Side-chain replacements in an antibody against a head-tail joining protein

Target, a head-tail joining protein: MTTQKPNNTNDRLTQRELIDKAFTYLNAFKRHRALAHIKRNERDYEKANYHEMRAYQTFDSLELSLRAIQRGQRDLDGGDE

Starting antibody Fv: VH: EVQLQESGPSLVKPSQTLSLTCSVTGDSLYRGFWSWIRKFPGNKLEYMGYISFAGNTFYHPSLKSRISITRDTSKNQYYLQLNSVTTEDTATYYCASFRLAVWGAGTTVTVSS VL: DIVLTQSPATLSVTPGDSVSLSCRASQSVSIYLHWYQQKSHESPRLLIKYEFLLLSGIPSRFSGSGSGTDFTLSINSVETEDFGMYFCQQSFNGLLTFGGGTKLEIK

Predicted structure:
């Protein structure tokens, strides 16, 4: 299994898969923020900067996943006009 | 809406320092990461570096001895300084948000005698 | 450095064709692979982040796939406004790098 992409019959993620990704990103965001703080207190600025960047990226991924879930909910509700 | 705009000289002589300013409107430099990217003749893009919301910087290793990225949060501007330029530094320079979803229009800098 | 190799360098097609653009990384970049379009005299435009997440306002004919080291940007039924340069970009480590680009041009 070399891919993290869920099984797709139409190259689109299911709502369940998007929700799972969103929680994964949230947990990673929390972890990286904590590690950035810890590494900065240890004056390991290279690792602190790495975790700072990763926290930002995981938050960005979370936002995009939430937007995709929102679109999927409208589709399930019969589609807004 | 976030907008970025580059400003600075279009011509710099070899061995001099290239200095560019990025003015940001619609968002604060206390959020996210703010980047400099350049595009060489021949359509090659190089990520030069960033400055984070906390003021921490990262620089491309090939530029690390010559590059400085700084900011002035009161003006909501961040800056590129590239020392000891050569003709190989001729490029279009862009500032961009870290998401790279919002880019400036770019400014072409020619390094020539 | 993580090297991103895009192929083909140039792809000549007729509007209506479906195409796939390849980006291969010299080592795994996990999910941290993004796709940009740049038309002549314009700034790069972000199309897809994190392998497959389509940005708001980008036409649904664009899609991304792959993971790890092998990534594909697909355009289903190319339109005339789609011609231009396409770049992949990785953000896996602190050294962010771009691929060399694929030029999509009209046949």
């Amino acid at each position: 299994m070399t891919t993290q992409k869920p099984n797709n019959t139409n190259d689109r993620l299911t709502q369940r898969e998007l929700i799972d990704k969103a929680f994964t990103y949230l947990n990673a965001f929390k972890r990286h923020r904590a590690l950035a703080h810890i590494k900065r207190n240890e004056r390991d600025y290279e690792k602190a900067n790495y975790h700072e960047m990763r926290a930002y990226q995981t938050f960005d991924s979370l936002e995009l996943s939430l937007r995709a879930i929102q679109r999927g909910q409208r589709d399930l509700d019969g589609g807004d006009e | 809406e976030v907008q970025l705009q580059e400003s600075g000289p279009s011509l710099v002589k070899p061995s001099q320092t290239l200095s560019l300013t990025c003015s940001v409107t619609g968002d604060s430099l206390y959020r996210g990461f703010w980047s400099w990217i350049r595009k060489f003749p021949g359509n090659k893009l190089e990520y030069m570096g960033y400055i984070s919301f906390a003021g921490n910087t990262f620089y491309h290793p090939s530029l690390k001895s010559r590059i400085s990225i700084t900011r002035d949060t009161s003006k909501n501007q961040y800056y590129l300084q590239l020392n000891s330029v050569t003709t190989e530094d001729t490029a279009t320079y862009y500032c961009a948000s870290f998401r790279l979803a919002v880019w400036g229009a770019g400014t072409t800098v020619t390094v020539s005698s | 450095d993580i090297v991103l190799t895009q192929s083909p360098a140039t792809l000549s097609v007729t509007p209506g064709d479906s195409v796939s653009l390849s980006c291969r990384a010299s080592q795994s970049v996990s999910i941290y692979l993004h796709w940009y379009q740049q038309k002549s005299h314009e700034s790069p435009r972000l199309l897809i982040k994190y392998e497959f997440l389509l940005l708001s306002g980008i036409p649904s004919r664009f899609s991304g796939s792959g993971s790890g080291t092998d990534f594909t940007l697909s355009i289903n039924s190319v339109e005339t406004e789609d011609f231009g340069m396409y770049f992949c970009q990785q953000s896996f480590n602190g050294l962010l790098t771009f691929g060399g680009g694929t030029k999509l041009e009209i046949k």

The site is a helical surface of the target. The heavy chain meets it around target E52, M53 and Y56, while the light chain covers target R54, Q57, D60 and L64 and reaches K21 and Y25. Numbering runs sequentially along each chain. All structures and effects described here are computed by a model, and none is measured. Each variant is compared with the parent sequence, meaning the best design so far.

Heavy F33, in CDR-H1, rests against target E52, M53 and Y56. What does heavy F33A do?

Prediction: The replacement is expected to hurt, and the variant is dropped. The model cannot place the complex reliably. Alanine's methyl group is probably too short to cover the surface the ring occupies.

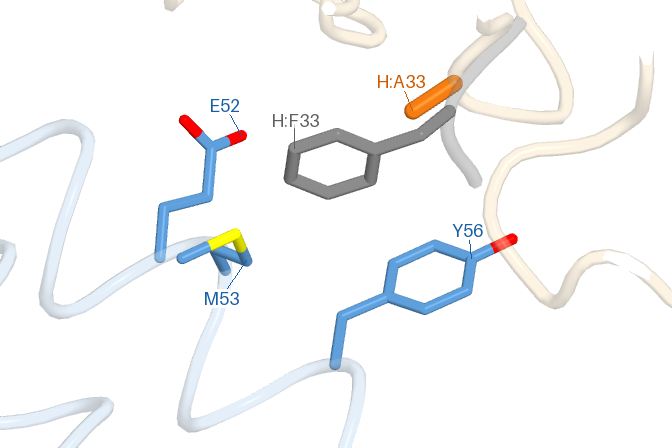
Heavy F33A near target E52, M53 and Y56, with the old side chain gray, the new one orange and target residues blue. These views use one predicted model apiece and draw its polar contacts as dashes; some don't hold up in repeat predictions, and the text doesn't count them.

Light Y32, in CDR-L1, lies against target R54 and Q57. How does light Y32R fare?

Prediction: It is predicted to be harmful, so the tyrosine stays. No dependable binding geometry emerges. Arginine gives up a flat ring and may bring an unfavorable positive charge close to target R54.

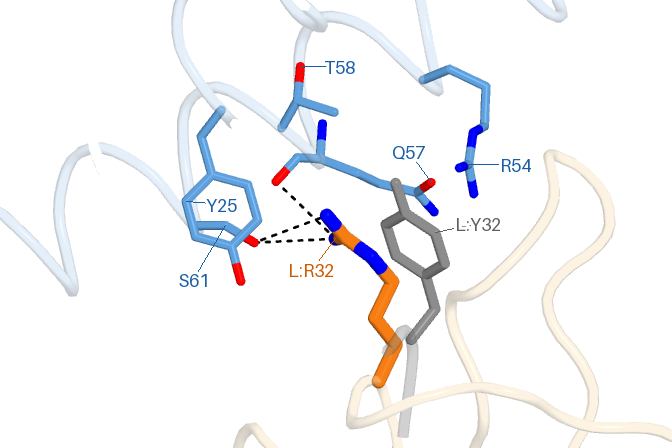
Light Y32R with target Y25, R54, Q57, T58 and S61.

What happens when heavy F33Q puts an amide in place of the ring touching target E52, M53 and Y56?

Prediction: This variant is expected to be harmless but no better, and is not kept. Glutamine touches only target Y56. Elsewhere, heavy F53 loses its packing on target E52, heavy N56 on target N49, and light I31 on target Y25. Glutamine's length may let it stand in for the ring, though the contacts do not explain why these losses are tolerated.

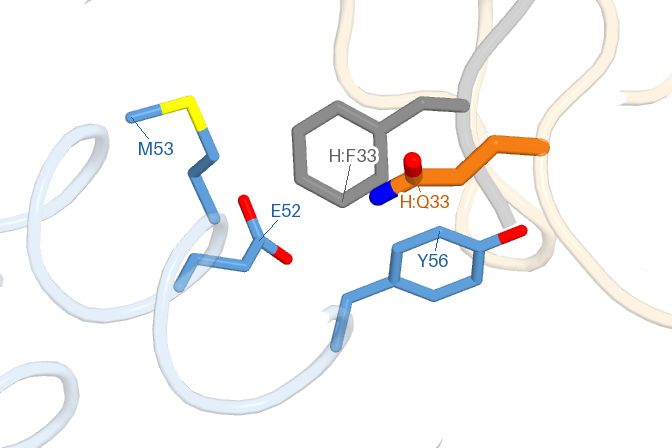
Heavy F33Q beside target E52, M53 and Y56.

Heavy F98, in CDR-H3, contacts target M53 and Q57. What follows from heavy F98L?

Prediction: Little change is expected, and the parent sequence stands. The variant's pose is uncertain, so its contacts offer no explanation. Leucine may retain enough hydrophobic bulk to substitute.

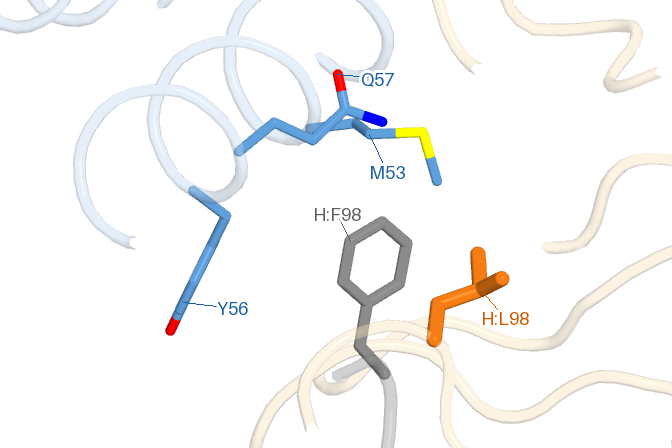
Heavy F98L with target M53, Y56 and Q57.

Light Y32H offers a different ring where tyrosine meets target R54 and Q57. What is the effect?

Prediction: Histidine is expected to hurt and is set aside. The antibody's placement is unresolved, but a smaller, more polar ring plausibly packs less well along these long side chains.

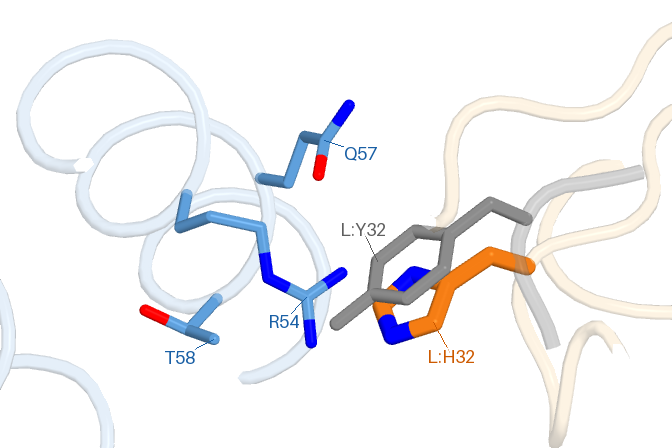
Light Y32H near target R54, Q57 and T58.

Light L53, in CDR-L2, sits against target L64. How does light L53V compare?

Prediction: The replacement is predicted to be harmful, and leucine remains. The model settles on no trustworthy arrangement. Valine is also hydrophobic, but being a carbon shorter, it may fall short of the target leucine.

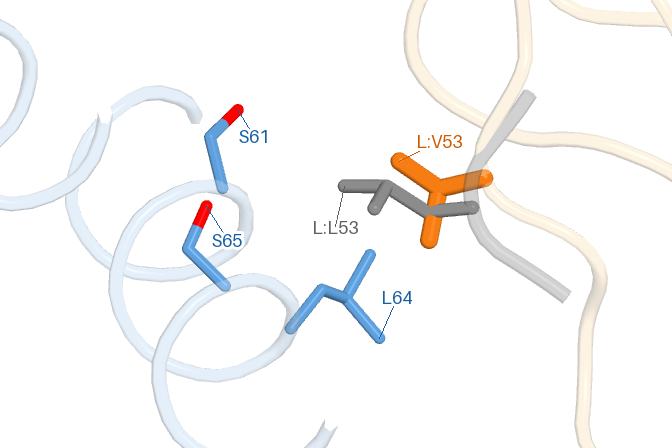
Light L53V with target S61, L64 and S65.

Heavy F33Y adds a hydroxyl to the ring that meets target E52, M53 and Y56. What results?

Prediction: This is predicted to be helpful, and heavy F33Y enters the parent sequence. Tyrosine still packs against target M53 and Y56, though no longer E52, and forms a hydrogen bond to the M53 backbone. That bond probably accounts for the gain by anchoring a ring that already fits.

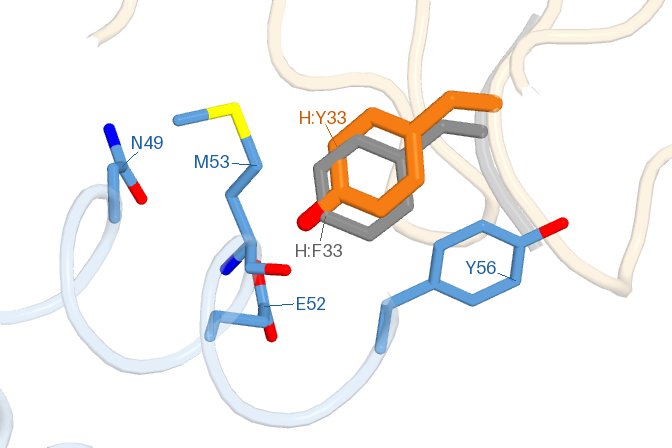
Heavy F33Y among target N49, E52, M53 and Y56.

Light Y50, in CDR-L2, hydrogen-bonds to target D60 and the Q57 backbone, and lies against D60, S61 and L64. What does light Y50R do?

Prediction: Arginine is expected to hurt and is not adopted. The resulting complex is too uncertain to read. Although arginine could pair with target D60, it probably cannot reproduce tyrosine's combination of flat packing and well-placed hydrogen bonds.

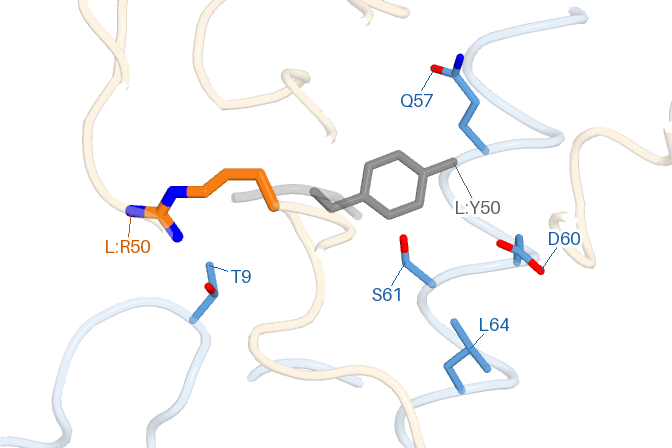
Light Y50R with target Q57, D60, S61 and L64.

Light F52, in the same loop, touches target L13 and K21. What comes of light F52L?

Prediction: The variant is predicted to be harmful, leaving the parent sequence unchanged. Leucine touches the same two residues, so the contacts alone do not explain the loss. The broader ring may cover their nonpolar carbons more fully.

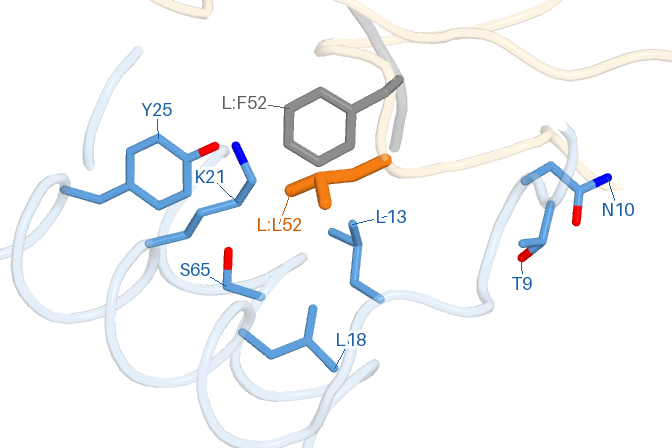
Light F52L near target L13, L18, K21 and Y25.

Heavy G32, in CDR-H1, only grazes target Y56. How does heavy G32V fare?

Prediction: It is expected to hurt badly, and glycine is retained. No credible pose is found. A branched side chain may crowd the loop or prevent a backbone shape that glycine allows, perhaps displacing neighboring heavy Y33.

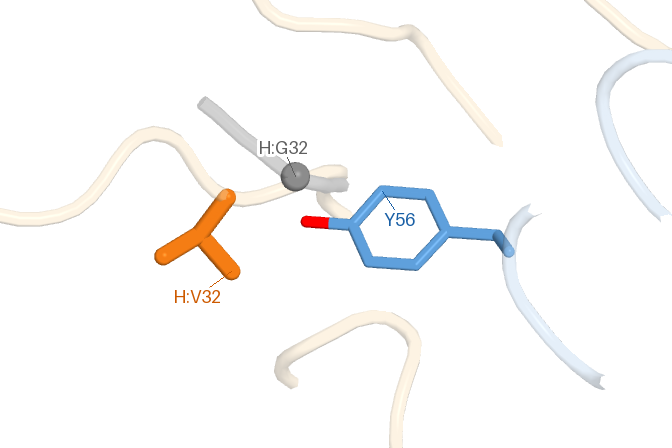
Heavy G32V beside target Y56.

Light Y32F removes the hydroxyl from the ring lying on target R54 and Q57. What is the effect?

Prediction: The replacement is predicted to be harmless, but without a gain it is not carried forward. Phenylalanine keeps both contacts and also touches target T58. Taken with the arginine and histidine results, this suggests that the six-membered ring matters more than its hydroxyl.

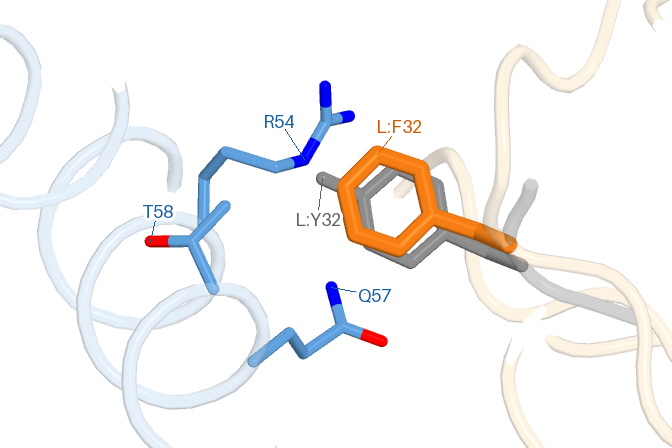
Light Y32F with target R54, Q57 and T58.

In the current parent sequence, heavy F98 contacts target M53, Y56 and Q57. What happens with heavy F98Y?

Prediction: Tyrosine is expected to hurt here, so the variant is discarded. With the geometry in doubt, the cause is unclear, but the hydroxyl may lack room or a hydrogen-bond partner.

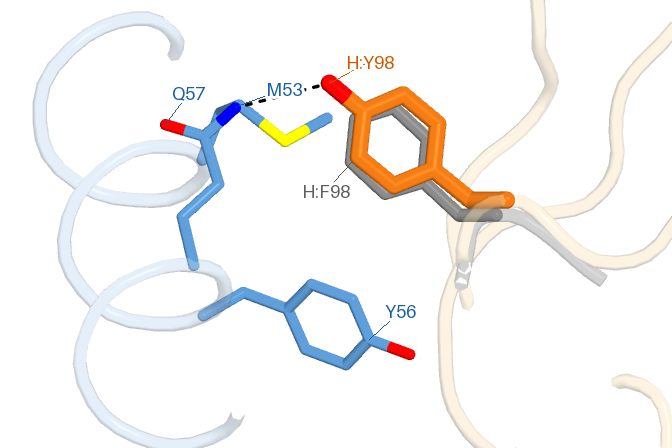
Heavy F98Y near target M53, Y56 and Q57.

Heavy Y33 packs against target M53 and Y56 and hydrogen-bonds to the M53 backbone. What does heavy Y33V do?

Prediction: It is predicted to be very harmful, and tyrosine stays. The model gives no reliable placement. Valine has no side-chain hydrogen-bonding group and, like alanine, is short. Since glutamine is tolerated in place of phenylalanine, reach seems to count for more than hydrophobicity alone.

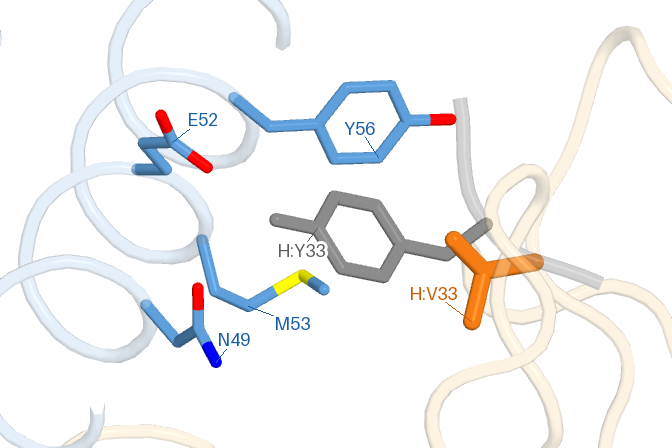
Heavy Y33V with target N49, E52, M53 and Y56.

How does heavy F98V alter the position that meets target M53, Y56 and Q57?

Prediction: Valine is expected to hurt and is left out. Its contacts cannot be assigned with confidence. The three replacements together suggest a preference for a fairly large, wholly nonpolar side chain, which leucine supplies and valine and tyrosine do not.

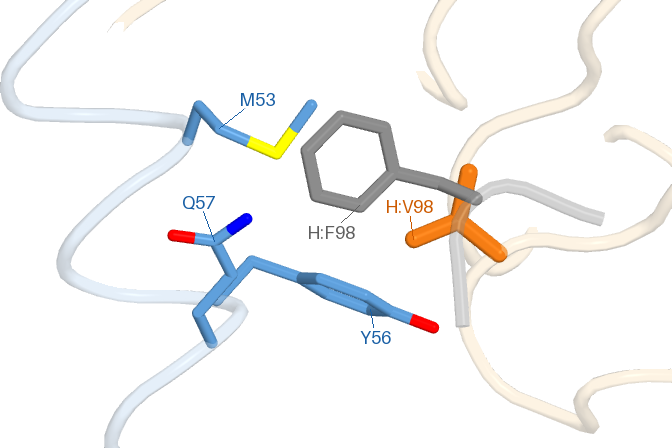
Heavy F98V beside target M53, Y56 and Q57.

Light G94, in CDR-L3, makes only glancing contact with target M53. What follows from light G94F?

Prediction: The replacement is expected to help, and it joins heavy F33Y in the parent sequence. The new ring lies against target N49, Y50 and M53. It probably fills open space over the helix, burying aromatic and methionine surface that glycine leaves exposed.

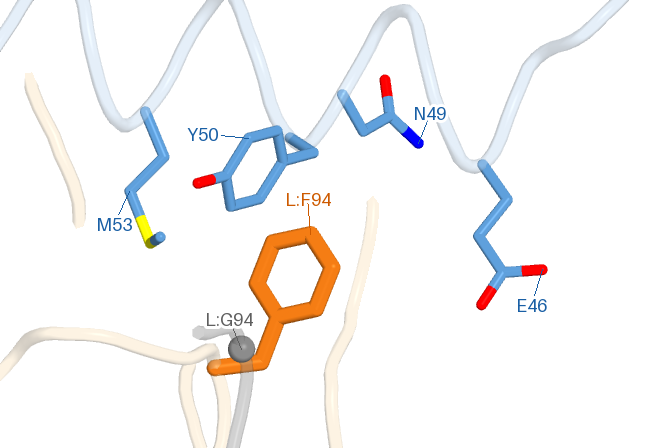
Light G94F with target E46, N49, Y50 and M53.

Light L96, also in CDR-L3, has no consistent contact with the target. How does light L96W fare?

Prediction: It is predicted to be very helpful and is kept. Tryptophan reaches target M53, which heavy Y33 and light F94 also touch. The large indole probably helps enclose the methionine, whose flexible, sulfur-containing side chain packs well against aromatic rings.

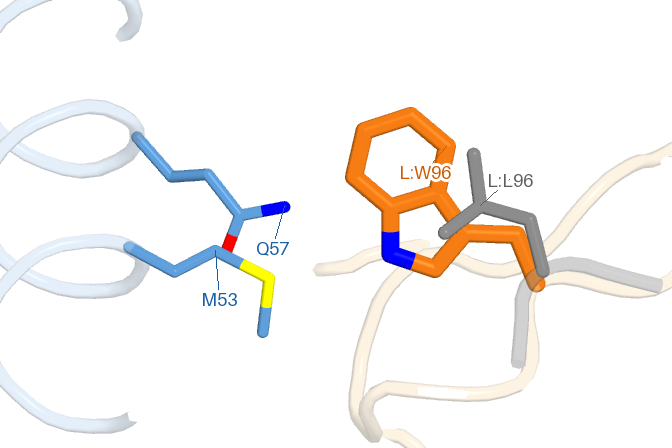
Light L96W near target M53 and Q57.

The best design overall carries heavy F33Y, light G94F and light L96W: VH: EVQLQESGPSLVKPSQTLSLTCSVTGDSLYRGYWSWIRKFPGNKLEYMGYISFAGNTFYHPSLKSRISITRDTSKNQYYLQLNSVTTEDTATYYCASFRLAVWGAGTTVTVSS VL: DIVLTQSPATLSVTPGDSVSLSCRASQSVSIYLHWYQQKSHESPRLLIKYEFLLLSGIPSRFSGSGSGTDFTLSINSVETEDFGMYFCQQSFNFLWTFGGGTKLEIK

It is predicted to be far better than the start, although confidence in its modelled interface is only moderate.

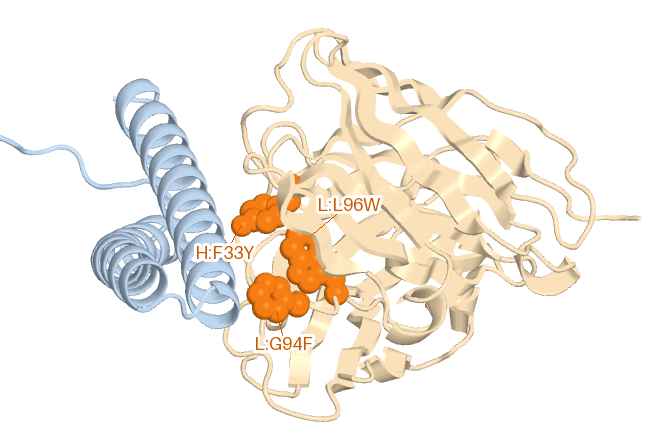
The final complex, with the target pale blue, the antibody pale orange and side chains that differ from the start as orange spheres.

Against this target, the predictions favor aromatic side chains around target M53: tyrosine at heavy 33, which also bonds to the target backbone, phenylalanine at light 94 and tryptophan at light 96. Along target R54 and Q57 they favor tyrosine or phenylalanine at light 32, where light S91 and F92 add backbone hydrogen bonds. Toward target D60, L64 and K21 they favor keeping light Y50, L53 and F52, with light K49 forming a salt bridge to target D60. Heavy 98 appears to suit phenylalanine or leucine, although it is not among the final design's main contacts.

The predictions disfavor short side chains at heavy 33, valine at heavy 32, and valine or tyrosine at heavy 98. On the light chain they disfavor arginine at 32 or 50, histidine at 32, and smaller hydrophobic residues at 52 and 53.